Q: The target is the Methylated-DNA-[protein]-cysteine S-methyltransferase DNA binding domain-containing protein from Flavobacteriaceae, and the binder is an 80-residue minibinder.
Target sequence: MKSPKIVAVPEKMQKYYGTGSMLHPEIGMVEEAIALVPFGKVITIDTLARALAQTYGADVTCPLRIGNHLKRLSKTASQLPFWRVVRTDGYLIKFDNWEYWATVLAKEGFVLKFTKSNQVKVGMQSHQLFQFSIGGADH
Starting binder sequence: MEKEIKIAREIIEDLSEFDPDLSAGFSPPYMSEILQNALEIAKALGMEKEYKEKMKDDPTIGDVLDFARELLKELEKRAQ

In silico complex, binder last:
């Protein structure tokens, strides 16, 4: 497991993420955060990225690096709720066996819409969205 | 074409560390810049139709990488 790395936001990304610092999260940081997401709630990638940055003292977190870790968790049959993380635009993340994970979310009470592009839009009401409320991550 | 070659190589280098099955939609601000750069190169090469076909339905990182490699190959061919 690599140590957490905080780097300057790369120049090409500064237009979108600012000029401060960016967290390159370790898989364990993602694991600890998603373990808190209970049955019947989901968290968006942007909320998770913001919470990790706040927890570890960076200005932003790279969402694609979080994605790398979530895909790894899905491939290792992790018991942690990686399936409760969704894209910020509301689409289900396409993990291995994503159709199964869509059925799991449906059983948790989420309304799902399957699109022509083989994507799943996850319908979310405000009470179904997880926000961190402990430590500095209270949103 | 030197500018376009540099941009195509940067796209390939920058995205090579991410899982190719991830959607570009994971990071819309950053990926929108990359997609726009690829579109501009495709237009310059007369490959806009191929861009539209390949990038039309929520492209993955792998889709963008594959297309950037096609762009780079064509750019390098014309630069000979």
């Amino acid at each position: 497991m690599k140590s957490p790395k905080i780097v300057a936001v790369p120049e090409k990304m500064q237009k979108y993420y600012g000029t401060g610092s960016m967290l390159h999260p370790e898989i364990g940081m993602v694991e600890e955060a998603i373990a808190l997401v209970p049955f019947g709630k989901v968290i968006t990638i942007d909320t998770l990225a913001r919470a990790l940055a706040q927890t570890y003292g960076a200005d932003v977190t790279c969402p694609l690096r979080i994605g790398n870790h979530l895909k790894r968790l899905s491939k290792t049959a992790s018991q942690l709720p990686f399936w409760r993380v969704v894209r910020t635009d509301g689409y289900l993340i396409k993990f291995d066996n994503w159709e199964y994970w869509a059925t799991v979310l449906a059983k948790e009470g989420f309304v799902l819409k399957f699109t022509k592009s083989n994507q799943v839009k996850v319908g979310m009401q405000s009470h179904q969205l997880f926000q961190f409320s402990i430590g500095g991550a209270d949103h | 074409m030197e500018k376009e070659i540099k941009i195509a190589r940067e796209i390939i280098e920058d995205l090579s560390e991410f899982d190719p099955d991830l959607s570009a939609g994971f990071s819309p601000p950053y990926m929108s810049e990359i997609l726009q750069n690829a579109l501009e190169i495709a237009k310059a090469l007369g490959m806009e139709k191929e861009y539209k076909e390949k990038m039309k339905d929520d492209p993955t990182i792998g889709d963008v990488l594959d297309f950037a490699r096609e762009l780079l190959k064509e750019l390098e061919k014309r630069a000979q």
The structures and the outcomes alike are computed by a model, and no experiment has confirmed any of them. The first step makes two substitutions in the binder, F26R in a loop and P29W in helix 2. Does the pair bring about stronger binding than that of the parent?

A: No, binding is predicted to weaken greatly. In the parent, the binder's Phe26 packs against the target's Ile45, Leu64, Gly67, Arg87 and Ile93, while Pro29 rests on Tyr16. The model can no longer place either new side chain with confidence. Arginine probably suits Phe26's site poorly, being charged among apolar residues and near the target's own Arg87. The two changes came together, so neither can be blamed alone.

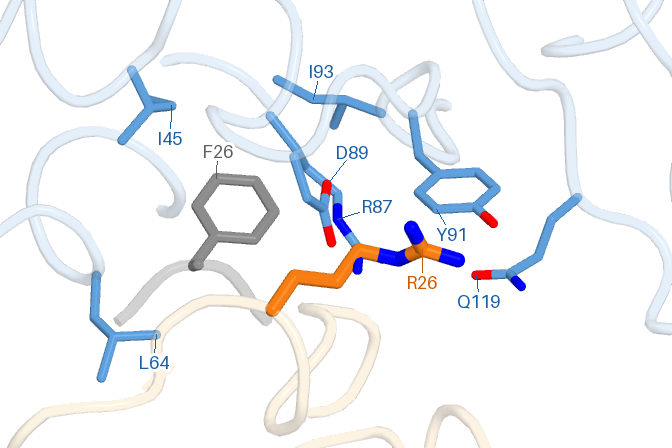
F26R, with the old side chain in gray, the new one in orange and target residues including Ile45, Leu64, Arg87 and Ile93 in blue, laid onto the earlier design's pose. Only one of the repeated predictions is pictured each time, with dashes for its possible hydrogen bonds; a bond that most other predictions lack is treated as absent in the text.

Q: The next step pairs E17D with L22F, both in the loop after helix 1. Would this variant bind the target less well than the parent?

A: Yes, much less well, by prediction. Glu17 forms a salt bridge with the target's Arg65, and its backbone hydrogen-bonds to Asn68. Leu22 packs on Leu64, Gly67 and Lys71. Neither replacement is placed reliably. Aspartate keeps the negative charge but is shorter, and phenylalanine is bulkier than leucine, so a poorer fit at either site is plausible. The pair can't be separated.

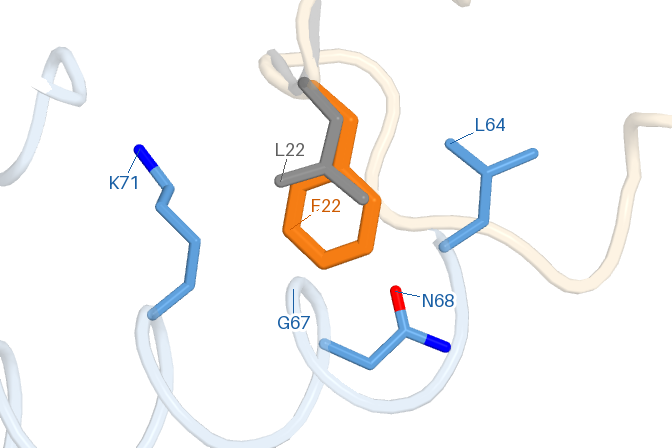
L22F, laid onto the earlier design's pose, with the target's Leu64, Gly67, Asn68 and Lys71.

Q: L22F appears again, this time with P29E in helix 2. Would ordering this pair give me a better binder than I have now?

A: No, a much worse binder is expected. Leu22 still has its apolar contact with Leu64 in the parent, and Pro29 its contact with Tyr16; in the variant, neither Phe22 nor Glu29 has a dependable position. This is the second poor result containing L22F, which may mean the larger ring is unwelcome, but each time it had a partner.

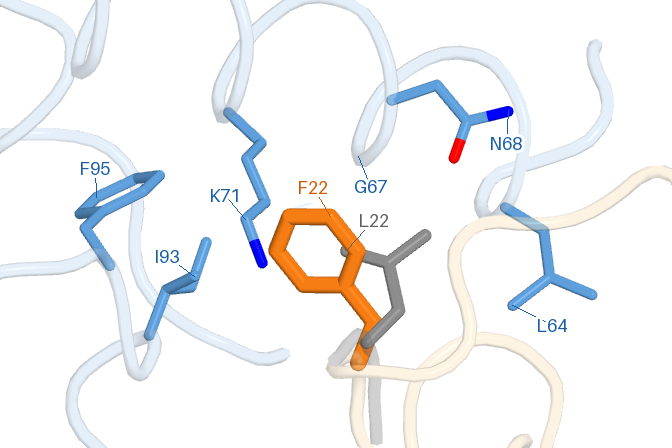
L22F, with target residues including Leu64, Gly67, Asn68 and Lys71.

Q: Now D19Q and S27T, two more loop substitutions. Compare this variant with the parent: which binds the target more tightly?

A: The parent does, by a wide predicted margin. Asp19's backbone hydrogen-bonds to the target's Asn68 while its side chain packs on Lys71. Ser27 hydrogen-bonds to Tyr17 and packs on Pro63 and Leu64. The model loses confidence in both positions. Glutamine gives up the negative charge beside Lys71, which may matter; threonine keeps the hydroxyl but adds bulk. Which change does the harm remains open.

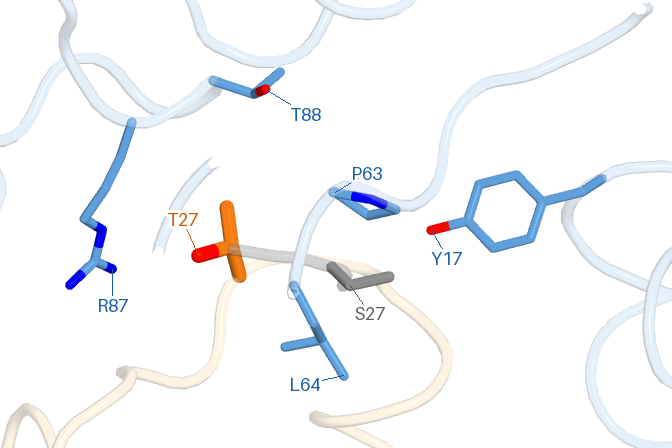
S27T, with target residues including Tyr17, Pro63 and Leu64.

Q: The next step combines L22M and S23A, neighbours in the same loop. Is the binder improved by them?

A: It appears not; predicted binding worsens greatly. The parent's Leu22 packs on Leu64, Gly67 and Lys71, and Ser23 hydrogen-bonds to the target's Arg87. Alanine has no polar group in its side chain to replace that bond, which is a likely part of the cost. Methionine is apolar like leucine, yet neither new residue settles into a trustworthy position. The blame can't be divided.

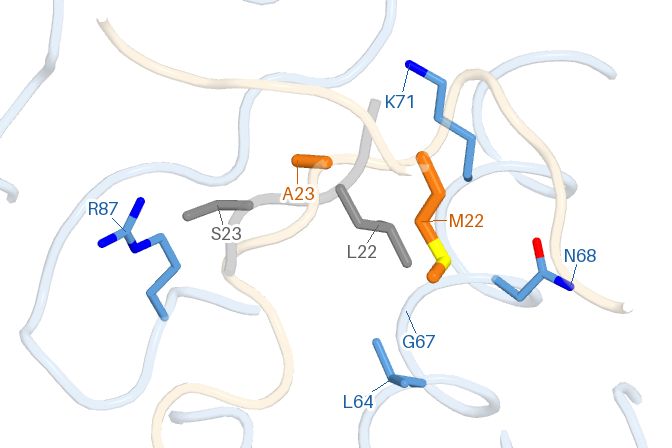
L22M and S23A, with the target's Leu64, Gly67, Asn68, Lys71 and Arg87.

Q: Then D14T in helix 1 with E17R in the loop that follows. Is the effect on affinity positive, negative, or null?

A: Negative, and strongly so, by prediction. Asp14 packs on the target's Lys12 and forms a salt bridge with it, as Glu17 does with Arg65. Threonine is uncharged, and arginine puts a positive charge where the target already has one. Losing two acids from a basic surface probably hurts, though the model offers no reliable arrangement to inspect and doesn't separate the two effects.

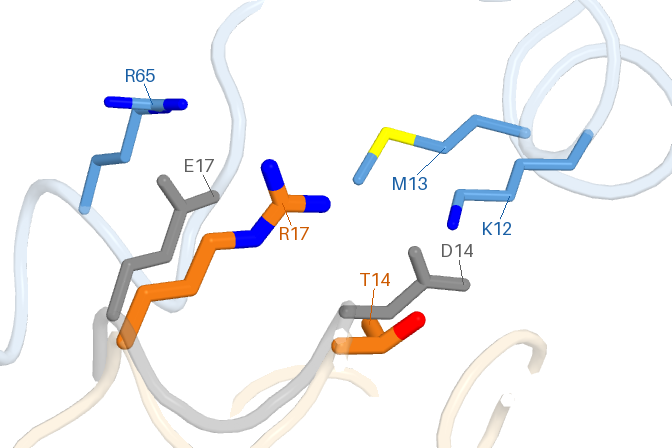
D14T and E17R, with the target's Lys12, Met13 and Arg65.

Q: The next step is a single substitution, D58Y, in the loop before helix 4. Does it bring about stronger binding than that of the parent?

A: No, binding is predicted to weaken. Asp58 forms a salt bridge with the target's Arg87 and packs on Gln119. Tyr58 instead packs on Arg87 and Tyr91. Elsewhere, the binder's Phe26 loses its contact with Ile45. The likeliest reason is that the new aromatic contacts don't repay the lost charge pairing. Here the substitution stands alone, so the result belongs to it.

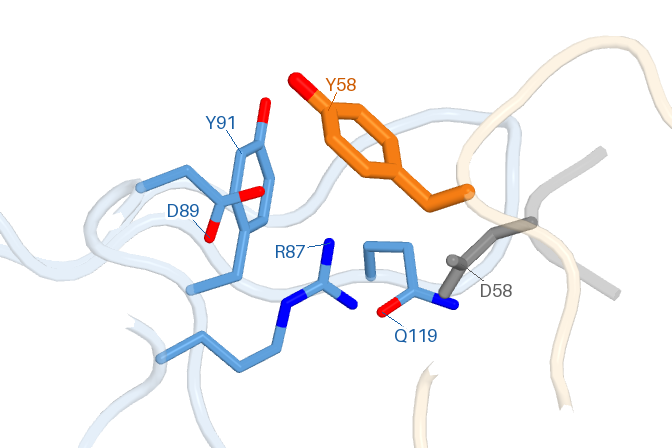
D58Y, with the target's Arg87, Asp89, Tyr91 and Gln119.

Q: P29G comes next, alone, in helix 2. Would this variant bind the target less well than the parent?

A: No, it is expected to bind better, and it becomes the new parent. Pro29 packs on the target's Tyr16, while Gly29 only grazes it. A contact has shrunk, so the listed contacts don't account for the gain. One cautious inference is that a very small residue suits this spot beside Tyr16.

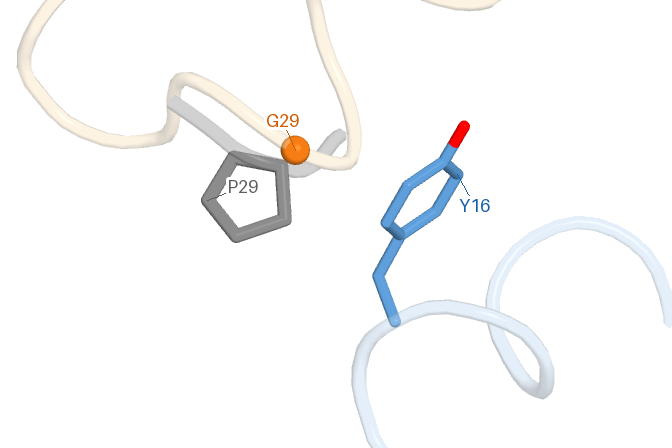
P29G, with the target's Tyr16.

Q: Starting from the parent with Gly29, the next step makes G29R and D58N. Would ordering this variant give me a better binder than I have now?

A: No, a far worse binder is predicted. Gly29 has only slight contact with Tyr16. Asp58 now hydrogen-bonds to the target's Gln119 as well as holding its salt bridge with Arg87. Asparagine is polar but uncharged, so it can't keep the salt bridge, and arginine is much larger than glycine. Neither is positioned with confidence, and the shares of the loss are unknown.

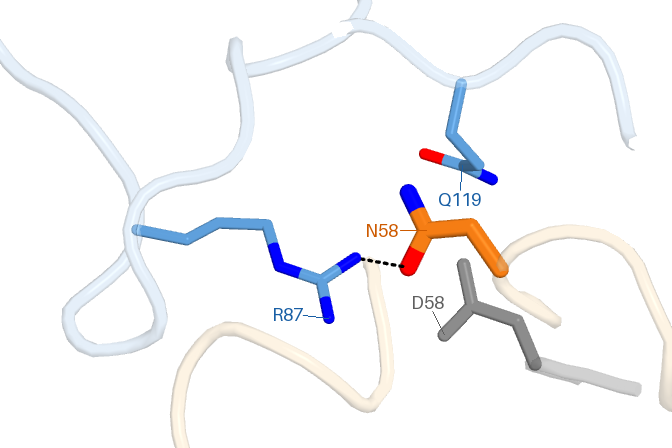
D58N, with the target's Arg87 and Gln119.

Q: G29T and D58Y are tried together next. Compare this variant with the parent: which binds the target more tightly?

A: The parent, by a large predicted margin. It keeps Gly29 lightly against Tyr16 and Asp58 paired with Arg87, whereas the model can't settle either replacement. D58Y was already unfavorable alone on the earlier parent, consistent with a need for negative charge there. How much G29T adds to the loss isn't shown.

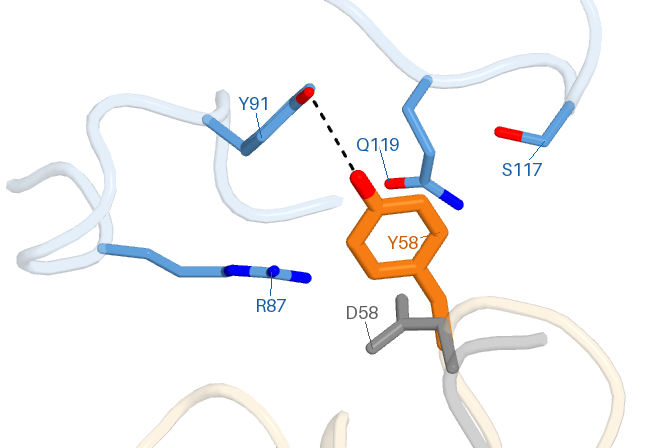
D58Y, with target residues including Arg87, Tyr91, Ser117 and Gln119.

Q: The next pair is S32A, in helix 2, and D58N. Is the binder improved by these substitutions?

A: It appears not; predicted binding is far worse. Ser32 makes only marginal contact with the target's Tyr16, and Ala32 has no lasting contact at all. Asn58 is more informative: it still hydrogen-bonds to Arg87 and packs on Gln119, but the salt bridge is gone. That suggests the charge at position 58 counts, with the caveat that S32A was changed too.

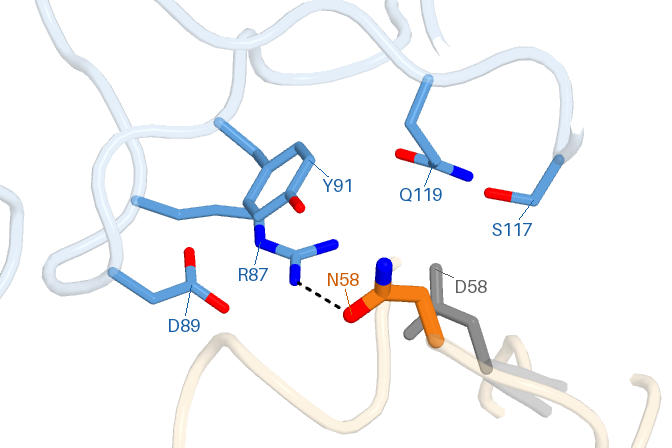
D58N, with target residues including Arg87, Tyr91, Ser117 and Gln119.

Q: E17Y is next, on its own. Is its effect on affinity positive, negative, or null?

A: Negative, according to the prediction. The parent's Glu17 has both its salt bridge to the target's Arg65 and its backbone hydrogen bond to Asn68. Tyr17 in the binder retains only the backbone bond. Since that bond survives, the missing charge pairing with Arg65 is the probable reason.

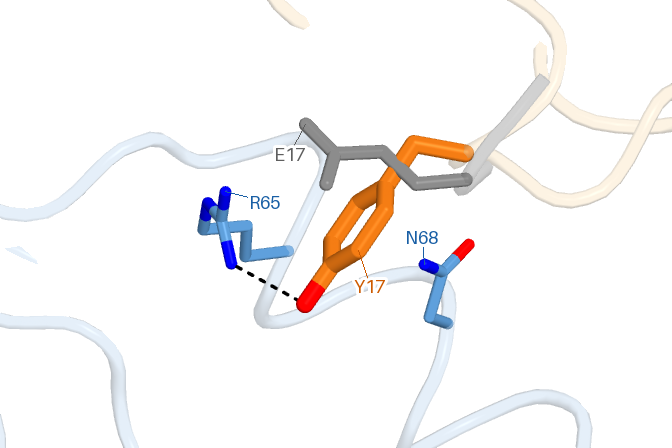
E17Y, with the target's Arg65 and Asn68.

Q: Next, D14E in helix 1 goes with E33K in helix 2. Does the pair bring about stronger binding than that of the parent?

A: No, weaker binding is predicted. Glu14 still packs on the target's Lys12 but loses Asp14's salt bridge, although the binder's Glu13 gains one with the same lysine. Lys33 packs on Tyr16 just as Glu33 did. Ser27 also gains contact with Pro63, while Asp58 loses its hydrogen bond to Gln119. A positive charge at position 33, near the target's Lys15, may be unfavorable, but the pair leaves this unproven.

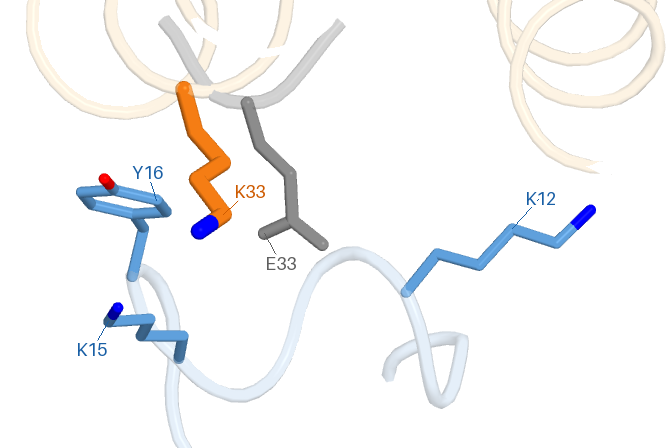
E33K, with the target's Lys12, Lys15 and Tyr16.

Q: L22Y and E33M follow. Would this variant bind the target less well than the parent?

A: Yes, far less well, by prediction. Leu22 packs on Leu64, Gly67 and Lys71, and Glu33 on Tyr16; the model has no firm placement for either successor. Tyrosine is larger and more polar than leucine, which may not suit the site, while methionine removes Glu33's charge. Again the two effects are mixed.

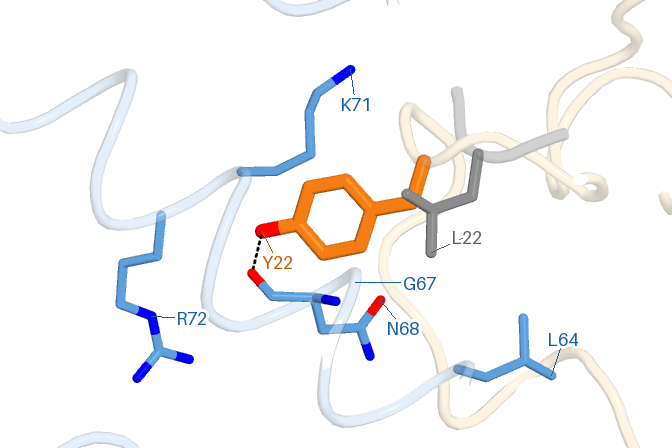
L22Y, with target residues including Leu64, Gly67, Asn68 and Lys71.

Q: The next step has M31L in helix 2 and V64I in helix 4. Would ordering it give me a better binder than I have now?

A: Yes, a better binder is predicted, and both substitutions carry forward. Met31 only skims the target's Leu64, whereas Leu31 packs on it, one apolar side chain against another. Residue 64 of the binder touches nothing on the target before or after. Elsewhere, Glu10 gains a salt bridge with Lys12, Asp19 packs on Asn68 and Tyr30 on Tyr16, while Ile61 loses its packing on Leu64. The new Leu31 contact may help, but V64I's share is unknown.

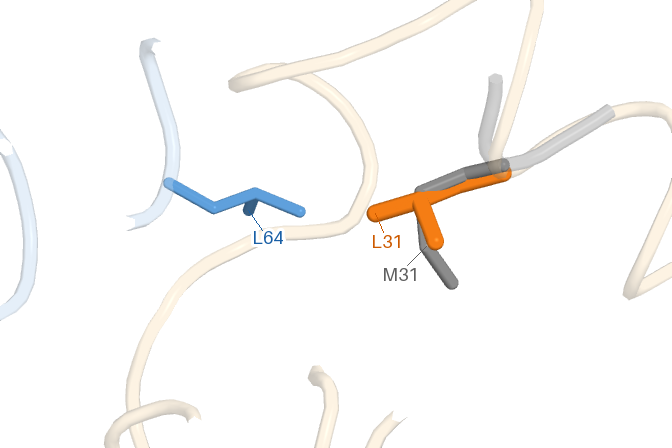
M31L, with the target's Leu64.

Q: From this new parent, Y30M is made alone in helix 2. Compare the variant with the parent: which binds the target more tightly?

A: The parent, by a wide predicted margin. Tyr30 packs on the target's Met13, Tyr16 and Leu64; Met30 keeps the first two and loses Leu64. Glu10's salt bridge with Lys12 also disappears, as does Asp19's packing on Asn68. New contacts from Asp14, Phe18 and Glu33 evidently don't compensate. The likely lesson is that an apolar chain can't stand in for the aromatic ring.

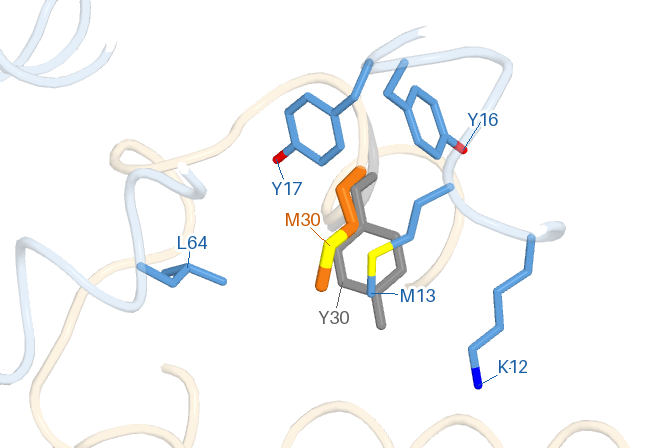
Y30M, with target residues including Met13, Tyr16 and Leu64.

Q: I61Q is the next single substitution, in helix 4. Is the binder improved by it?

A: It appears not; binding is predicted to be far worse. Ile61 has only a faint contact with Leu64, and Gln61 has no trustworthy placement. Putting a polar side chain near an apolar residue is a plausible fault, but so slight a contact doesn't explain so large a drop.

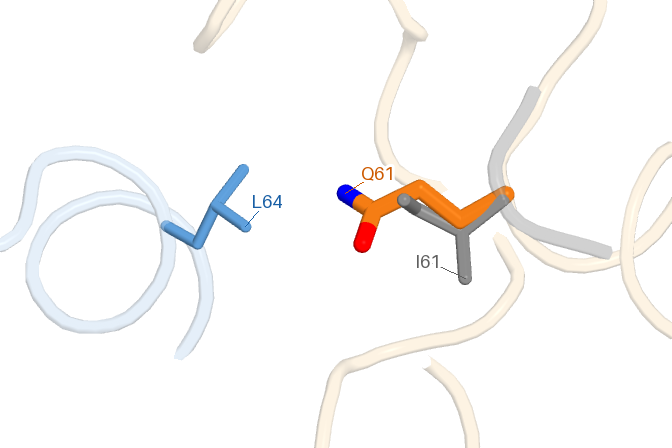
I61Q, with the target's Leu64.

Q: Then A24V and M55I, both in loops. Is their joint effect on affinity positive, negative, or null?

A: Positive, by prediction, so both join the parent. None of the residues involved, old or new, has a steady contact with the target. The contacts therefore give no reason for the gain, and nothing shows which substitution matters.

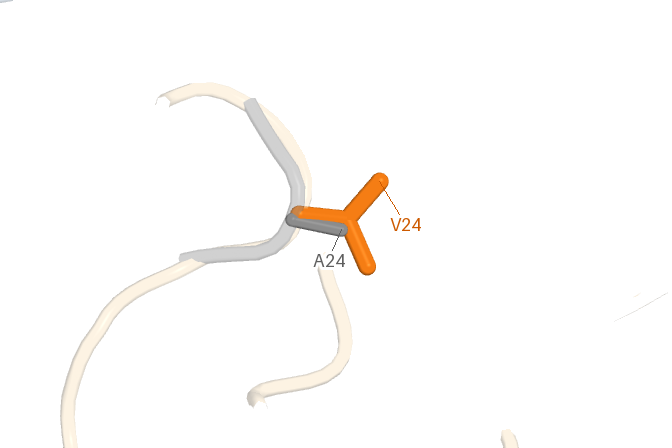
A24V, with no target residue close enough to be drawn.

Q: Which design is the overall best, and how does it differ from the start?

A: The last parent is, and it is predicted to bind far better than the starting design. It carries P29G, M31L, V64I, A24V and M55I.
Final binder sequence: MEKEIKIAREIIEDLSEFDPDLSVGFSPGYLSEILQNALEIAKALGMEKEYKEKIKDDPTIGDILDFARELLKELEKRAQ

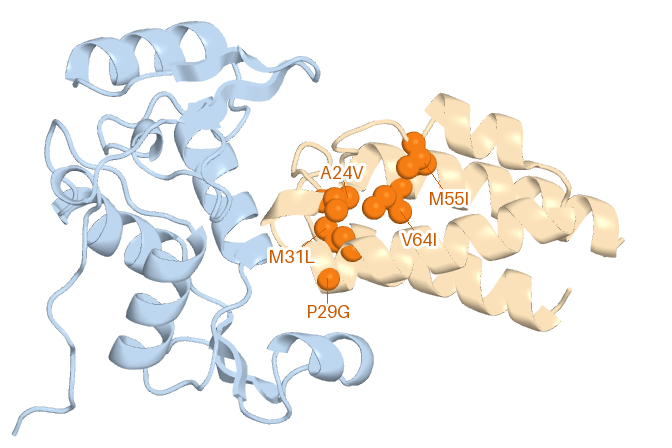
The whole final complex, with the target pale blue, the binder pale orange and the side chains that differ from the start shown as orange spheres.

Q: So what does this target want from a binder?

A: The predictions favor acids facing its basic residues. In the final model, Glu10 and Asp14 pair with Lys12, Glu17 with Arg65, Asp19 with Lys75, and Asp58 with Arg87. The evidence is firmest at 17 and 58, where tyrosine alone was unfavorable; at 14 and 19, every test had a partner.

They also favor apolar and aromatic side chains around Leu64. Tyr30 has the clearest support, since methionine alone cost a great deal. Leu22 looks hard to replace, as phenylalanine, methionine and tyrosine all accompanied large losses, though never alone. Phe26 fills an apolar site by Ile45 and Ile93, and Leu31 adds contact with Leu64. Ile61 is best left apolar.

Small polar residues have a place too: Ser23 hydrogen-bonds to Arg87 and Ser27 to Tyr17, though their substitutions were tested only in pairs. At position 29, glycine is preferred to proline, and larger residues fared badly in combination.

What to avoid, then, is removing the acids at 17 and 58, placing positive charge beside the target's lysines and arginines, and trading away the ring at 30. The gain that came with A24V and M55I is a reminder that residues away from the interface can matter for reasons the contacts don't reveal.